The starting design was an antibody Fv that lay across the helices of a WXG100 family type VII secretion target from Lachnospiraceae. Every structure and binding effect described here was computed, and none was measured.

Target: MEVFKDIAKIQEVAAALSGKNKEFYDSFTELGVKLKTLDEQWEGDDKQAFITQINGDYKVYAEFYDNVNKFVAHLNEVIEKTLGNEKNNIAIVNNRG

Starting design: VH: QVQLQESGPGLVKPSETLSLTCTVSGFSDRSYLDHWVRQAPGKGLEWLGVIFGAWVTTYNTPFTSRLTISVDTSKNQFSLKLSSVTAADTAVYYCARTTKSYRMHWGQGTLVTVSS VL: EIVLTQSPDFQSVTPKEKVTITCRASQSIIDFLHWYQQKPDQSPKLLIKHASTLLSGIPSRFSGSGSGTDFTLTINSLEAEDAATYYCQQVFSNKITFGQGTKLEIK

Computed backbone of the complex, before any changes:
Amino acid sequence: MEVFKDIAKIQEVAAALSGKNKEFYDSFTELGVKLKTLDEQWEGDDKQAFITQINGDYKVYAEFYDNVNKFVAHLNEVIEKTLGNEKNNIAIVNNRG
Amino acid sequence: QVQLQESGPGLVKPSETLSLTCTVSGFSDRSYLDHWVRQAPGKGLEWLGVIFGAWVTTYNTPFTSRLTISVDTSKNQFSLKLSSVTAADTAVYYCARTTKSYRMHWGQGTLVTVSS
Amino acid sequence: EIVLTQSPDFQSVTPKEKVTITCRASQSIIDFLHWYQQKPDQSPKLLIKHASTLLSGIPSRFSGSGSGTDFTLTINSLEAEDAATYYCQQVFSNKITFGQGTKLEIK
């Protein structure tokens, strides 16, 4: 059971997280393009070692994008459920009152 | 104006490798994703895979063992190789690029027929 | 895998009528849904990004709505030139998927 002190503020944060994740992904994509250009313009064993390490790190960033999206989607589902419960409680009070 | 153009053989024999190249011109954004999408005759769109910023690839699950997407940034090109093709791989193949505004730009498509 | 199911598969429509096409996702994708139009022998054309944002140059009779799992493309007054196949696309995941398509024909 999740409890939110200010649902409107939490909804705002969820939307901001989604927007920031989109911007973050754009920045990582741009960095990847620059690193590929470096890969193409640089030859040698030192470059291969560097590129191998960065390639592994970049896969983690792609997973991070998906995970933030999943987190925001779950947060929205819980918020929606909470708002539905509050609406039902208000309707019950009004019928009694 | 962003323009994408597919090139490569229009006929490929069964069990061989389908190879296509997409050449991109008129592109000014520094952030982009490159895709391959195909469409069998009379069928819907099927996403094959993407390469993020010329770097990290993600493939549609059925193609994981047969598909390779690669990039040549100096030529403004990215390529598709699909190994062990069959008649089921006959389709119009599109290359596409998503920019930082999440706008997707498509090539005109090229028909590749897999036949003996 | 995120499955997108469009409805209807096919619709024969009269000019000037309002047309509604739906796309349902197998899980919440927030607003990470795009709409495309594809005419015969042409590449797909992006109409709407992120569920509801109309692209520059697309006629205002097109609109999109929805979030979570249920999305709608609306053409408020159909023109003859709108006869095409329409696809939804999710970009919530790095593994992108398309709906199966909705073909609109003019009566």

Binder residues carry the prefix H: or L: for the heavy or light chain, and unprefixed residues belong to the target. Numbering is sequential along each chain.

On the heavy side, H:W55 in CDR-H2 nestled among L35, I51, I54 and Y58, while H:L33 and H:F52 met Y25. On the light side, L:F92 in CDR-L3 rested against N69, K70 and A73, and L:D31 formed a salt bridge with K22. Each variant was compared with the reference, meaning the best design up to that point.

The first variant combined H:S31->Y and H:Y32->F in CDR-H1 with L:S93->T in CDR-L3. H:S31 had hydrogen-bonded to the D26 backbone and touched E30, H:Y32 had leaned on V33, and L:S93 had grazed D66. Introduced together, the mutations had essentially no effect on predicted binding, and the reference stood. H:Y31 traded the hydrogen bond for contact with T29, H:F32 kept V33, and L:T93 sat against D66. Gains and losses may have cancelled.

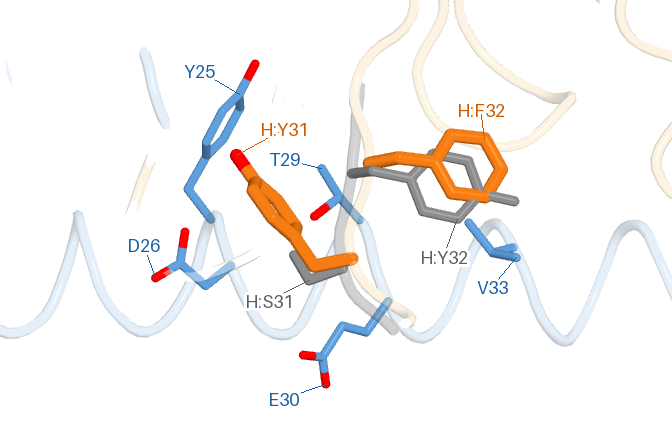
H:S31->Y and H:Y32->F beside D26, T29, E30 and V33, with old side chains in gray, new ones in orange and target residues in blue. Here and below, any dashes link polar atoms that lie close in one sampled model; some don't hold up in repeat predictions, and the text doesn't count them.

H:F52->N replaced the CDR-H2 ring that touched Y25. With it included, the binder was predicted to track the reference closely, and it was not kept. The asparagine hydrogen-bonded to Y25 and T29 and touched F28, perhaps making up for the lost aromatic surface.

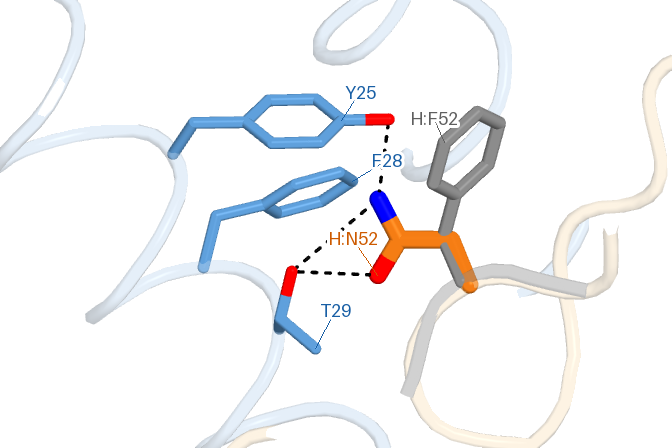
H:F52->N with Y25, F28 and T29.

L:S93->T, taken alone, added a methyl group to the serine near D66. Its computed effect on binding was negative, so serine stayed. The variant could not be placed reliably on the target, leaving no contacts to explain why threonine fared worse alone than in combination.

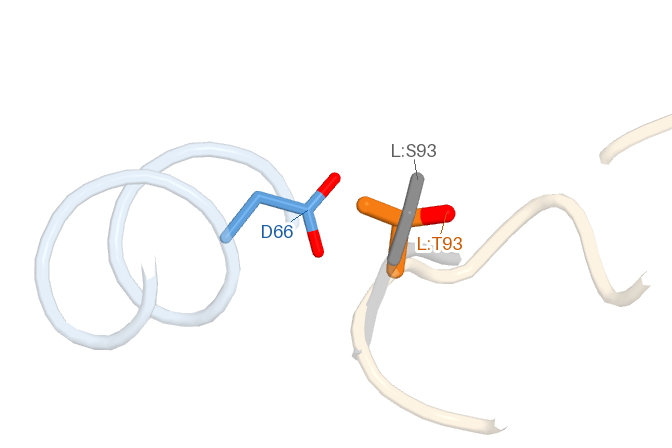
L:S93->T next to D66.

Next came H:S31->G, H:A54->W and L:I30->V. The serine had bonded to D26, the CDR-H2 alanine had touched K36, and the CDR-L1 isoleucine had covered V72 and A73. In predicted binding, this variant was improved, and it became the reference. H:W54 reached L35, K36, D39 and I51, L:V30 kept the isoleucine's partners, and H:G31 gave up the hydrogen bond. Nearby, H:R30 gained a salt bridge with E30. That bridge and the tryptophan's broader surface plausibly helped, though no mutation's share was isolated.

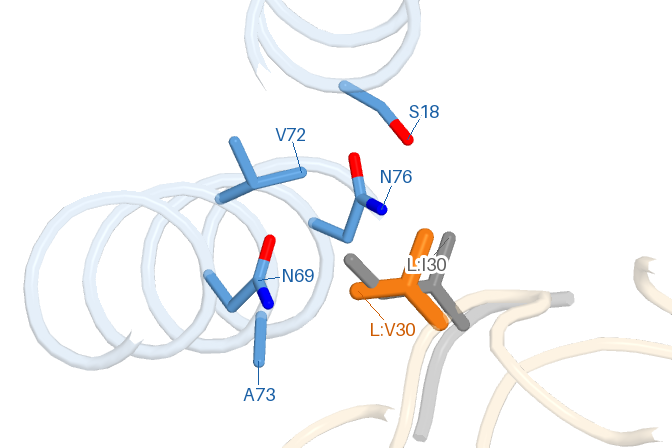
L:I30->V among N69, V72, A73 and N76.

H:F52->K, L:D31->W and L:F32->S changed both chains. H:F52 now lay against F28 and Y58, L:D31 paired with K22, and L:F32 touched K22, Y65 and N69. Relative to the reference, modelled binding deteriorated sharply, and the set was dropped. No dependable structure emerged, but removing two aromatic rings and a salt bridge at once was a likely cause.

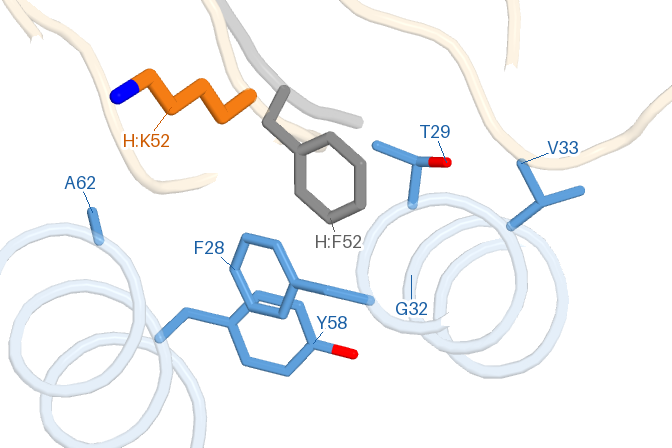
H:F52->K laid onto the earlier design's pose, near F28, T29 and Y58.

L:F92->Q put a polar amide in place of the ring lying on N69, K70 and A73. Introduced into this binder, it greatly impaired predicted binding and was discarded. Its pose was uncertain, but a flexible glutamine would probably cover alanine and the hydrocarbon stem of lysine less well than a flat ring.

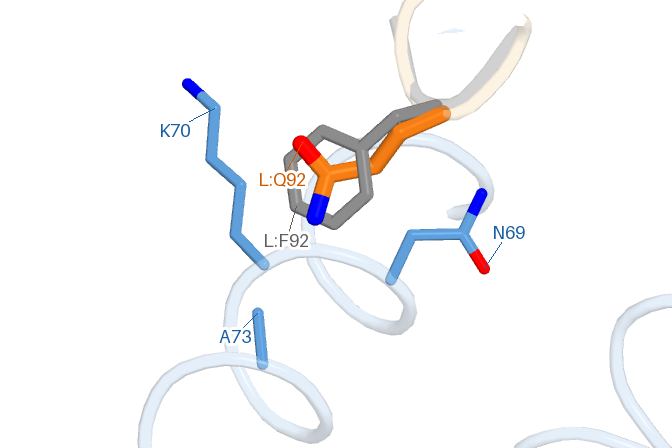
L:F92->Q with N69, K70 and A73.

Another variant joined L:F92->Q to H:W54->G and L:V30->I. Besides the same ring, this removed the tryptophan spanning L35, K36, D39 and I51, and enlarged the valine at V72 and A73. With these included, the binder was expected to fall far short of the reference, which stayed. L:Q92 held its backbone hydrogen bond to N69 but lost K70 and A73, and H:G54 only brushed K36. Hydrogen bonds from L:V91 to Y65 and L:N94 to A62 also vanished, suggesting that the ring helped seat its loop.

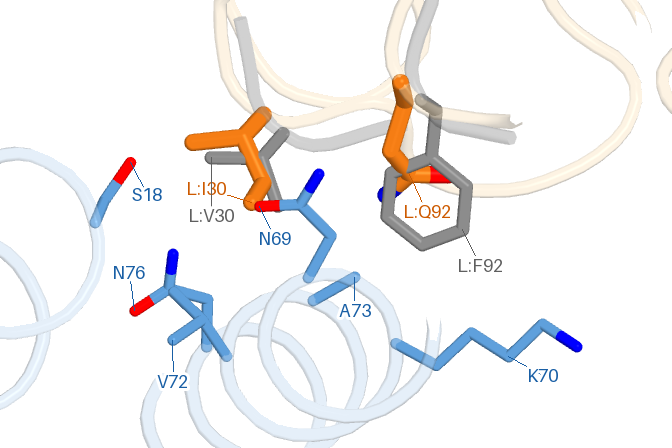
L:F92->Q and L:V30->I near N69, K70, V72 and A73.

H:T98->Q and H:S101->G in CDR-H3 came with L:V30->I. H:T98 had no lasting target contact, H:S101 skimmed D26, and L:V30 touched V72 and A73. The predicted effect on binding was positive, and all three entered the reference. H:G101 hydrogen-bonded to D26 through its backbone, H:Q98 still made no stable contact, and L:I30 kept the same partners. L:F32 also gained S18. Glycine's flexibility may have let the loop approach D26, although it was not tested alone.

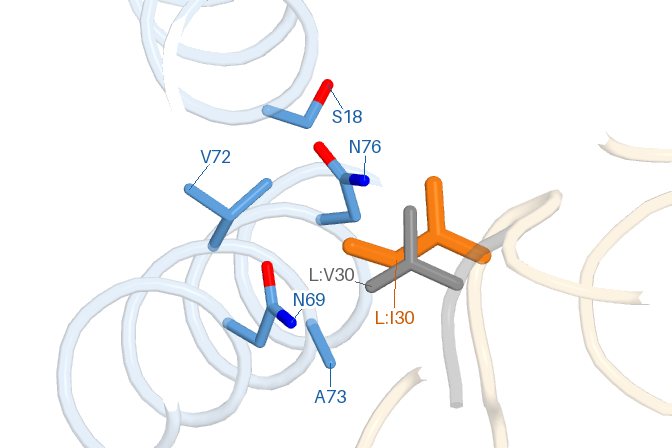
L:V30->I with S18, N69, V72 and A73.

L:S93->N altered a serine at the fringe of Y65 and D66. In computed binding, the variant was about unchanged, and it was not adopted. The asparagine settled against D66 and H:Y102 bonded to the K22 backbone, but H:F52 lost T29 and Y58, possibly an even trade.

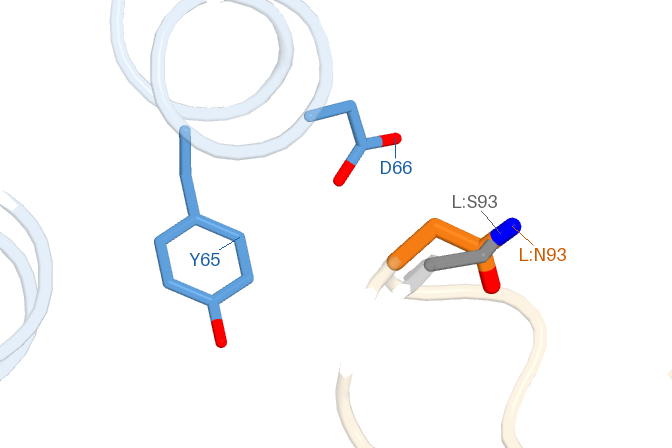
L:S93->N beside Y65 and D66.

L:N94->L replaced a CDR-L3 amide that hydrogen-bonded to D66 and the A62 backbone. Against the reference, predicted binding deteriorated, so asparagine remained. Leucine touched Y25, A62 and Y65 and kept the backbone bond to D66, but its side chain could form no hydrogen bonds. The added nonpolar contact apparently did not repay their loss.

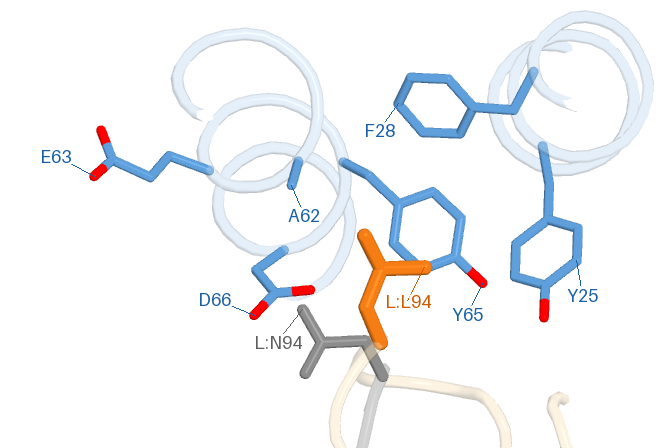
L:N94->L among Y25, A62, Y65 and D66.

H:G31->F put a ring where glycine had only grazed T29, E30 and V33. Once introduced, it impaired modelled binding and was left behind. The phenylalanine lay against E30, while H:F52 lost T29. A carboxylate is a poor partner for a nonpolar ring, but tyrosine had been tolerated here in an earlier combination, so losing glycine's backbone freedom may have mattered more.

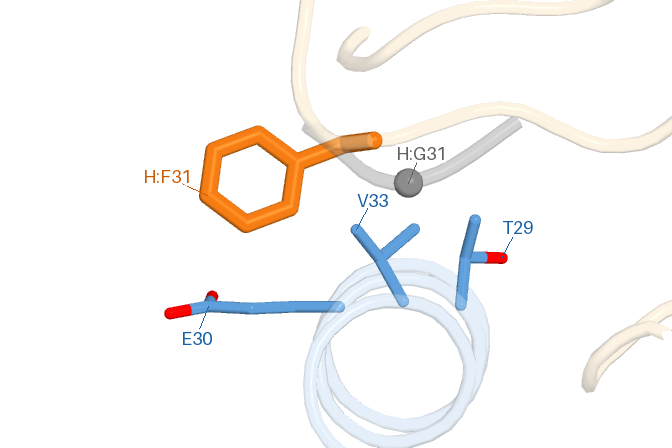
H:G31->F with T29, E30 and V33.

H:T58->N changed a CDR-H2 threonine with no persistent target contact. Carrying it, the binder was predicted to outbind the reference, and took its place. H:N58 met the target's Y58, H:W54 gained D39 and E40, and H:L33 gained F28, while H:F52 lost Y25 and T29. The benefit may have come from both the direct contact and a resettling of the loop.

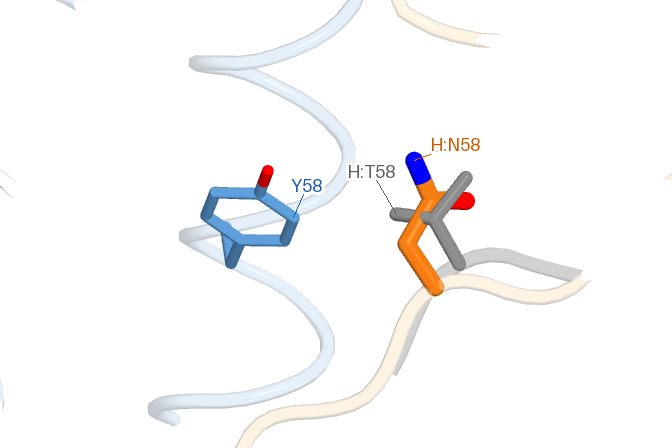
H:T58->N beside the target's Y58, with the old binder laid onto the new pose.

L:F92->Q was then made in this updated reference, where the ring still covered N69, K70 and A73. Its predicted effect was strongly negative, and phenylalanine was retained. No trustworthy pose was obtained, but the intervening mutations had evidently not made the ring dispensable.

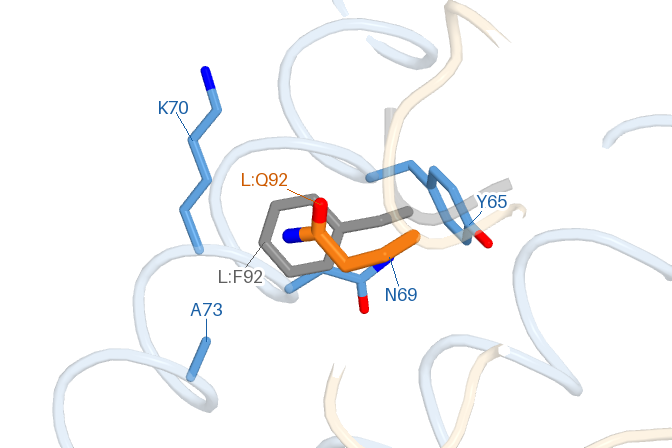
L:F92->Q near Y65, N69, K70 and A73.

H:W55->Y shrank an aromatic that by now hydrogen-bonded to D39 and touched K47, F50 and I51. In expected binding, the variant was roughly unchanged, and tryptophan stayed. Tyrosine lost K47, F50 and the D39 hydrogen bond, yet still touched D39 and I51 and kept the backbone bond to N55. That core of contacts seemed sufficient.

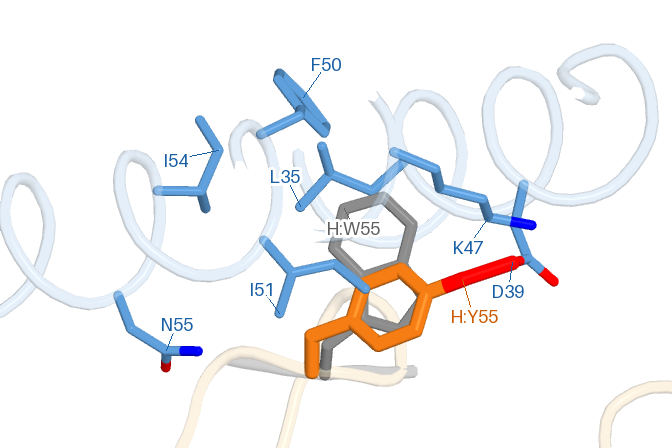
H:W55->Y among D39, K47, F50, I51 and N55.

H:W54->P replaced the neighboring tryptophan, which lay along K36, D39 and E40. Relative to the reference, predicted binding improved, and proline was carried forward. It touched L35, K36 and D39, while H:W55 gained L35 and framework residue H:T73 reached K36. The compact ring may have stiffened the loop and let its neighbors move closer.

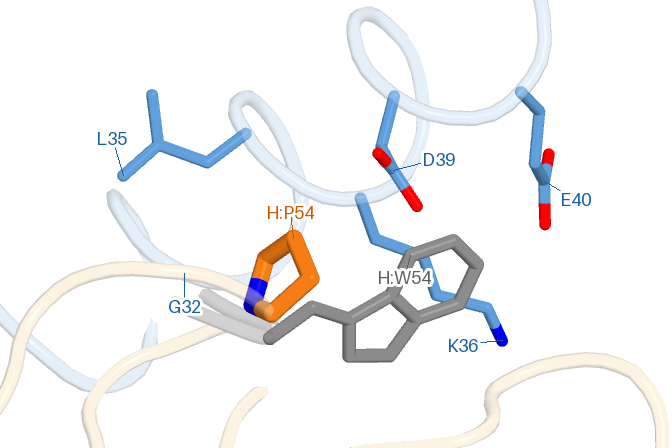
H:W54->P with L35, K36, D39 and E40.

That variant was the best overall, with predicted binding far better than the start. It carried H:S31->G, H:A54->P, H:T58->N, H:T98->Q and H:S101->G, and its light chain matched the original.

Final design: VH: QVQLQESGPGLVKPSETLSLTCTVSGFSDRGYLDHWVRQAPGKGLEWLGVIFGPWVTNYNTPFTSRLTISVDTSKNQFSLKLSSVTAADTAVYYCARQTKGYRMHWGQGTLVTVSS VL: EIVLTQSPDFQSVTPKEKVTITCRASQSIIDFLHWYQQKPDQSPKLLIKHASTLLSGIPSRFSGSGSGTDFTLTINSLEAEDAATYYCQQVFSNKITFGQGTKLEIK

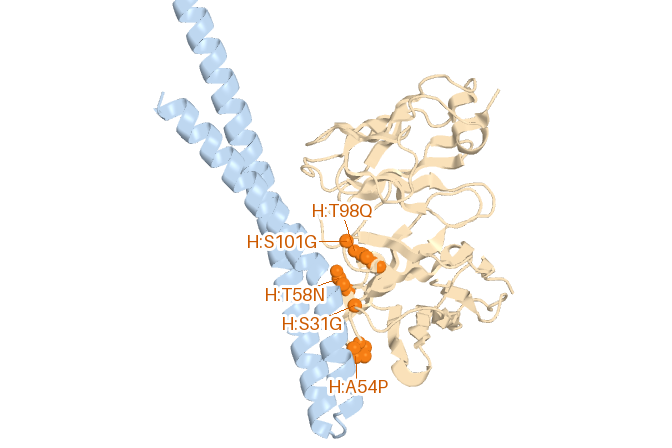
The final complex, with the target in pale blue, the binder in pale orange and side chains that differ from the start as orange spheres.

Against this target, the predictions most clearly favored phenylalanine at L:92, covering N69, K70 and A73, with a hydrogen-bonding asparagine at L:94 for A62 and D66. In CDR-H2 they favored compact proline at H:54 against L35 and K36, tryptophan or tyrosine at H:55 against D39 and I51, and asparagine at H:58 beside Y58. H:52 accepted phenylalanine or asparagine. Glycine appeared to suit H:31 and H:101, though both arrived alongside other mutations.

The predictions disfavored glutamine at L:92 most consistently, and also leucine at L:94, phenylalanine at H:31 and threonine on its own at L:93. They weighed heavily against combining lysine at H:52 with the loss of L:D31 and L:F32, the acid and ring that met K22.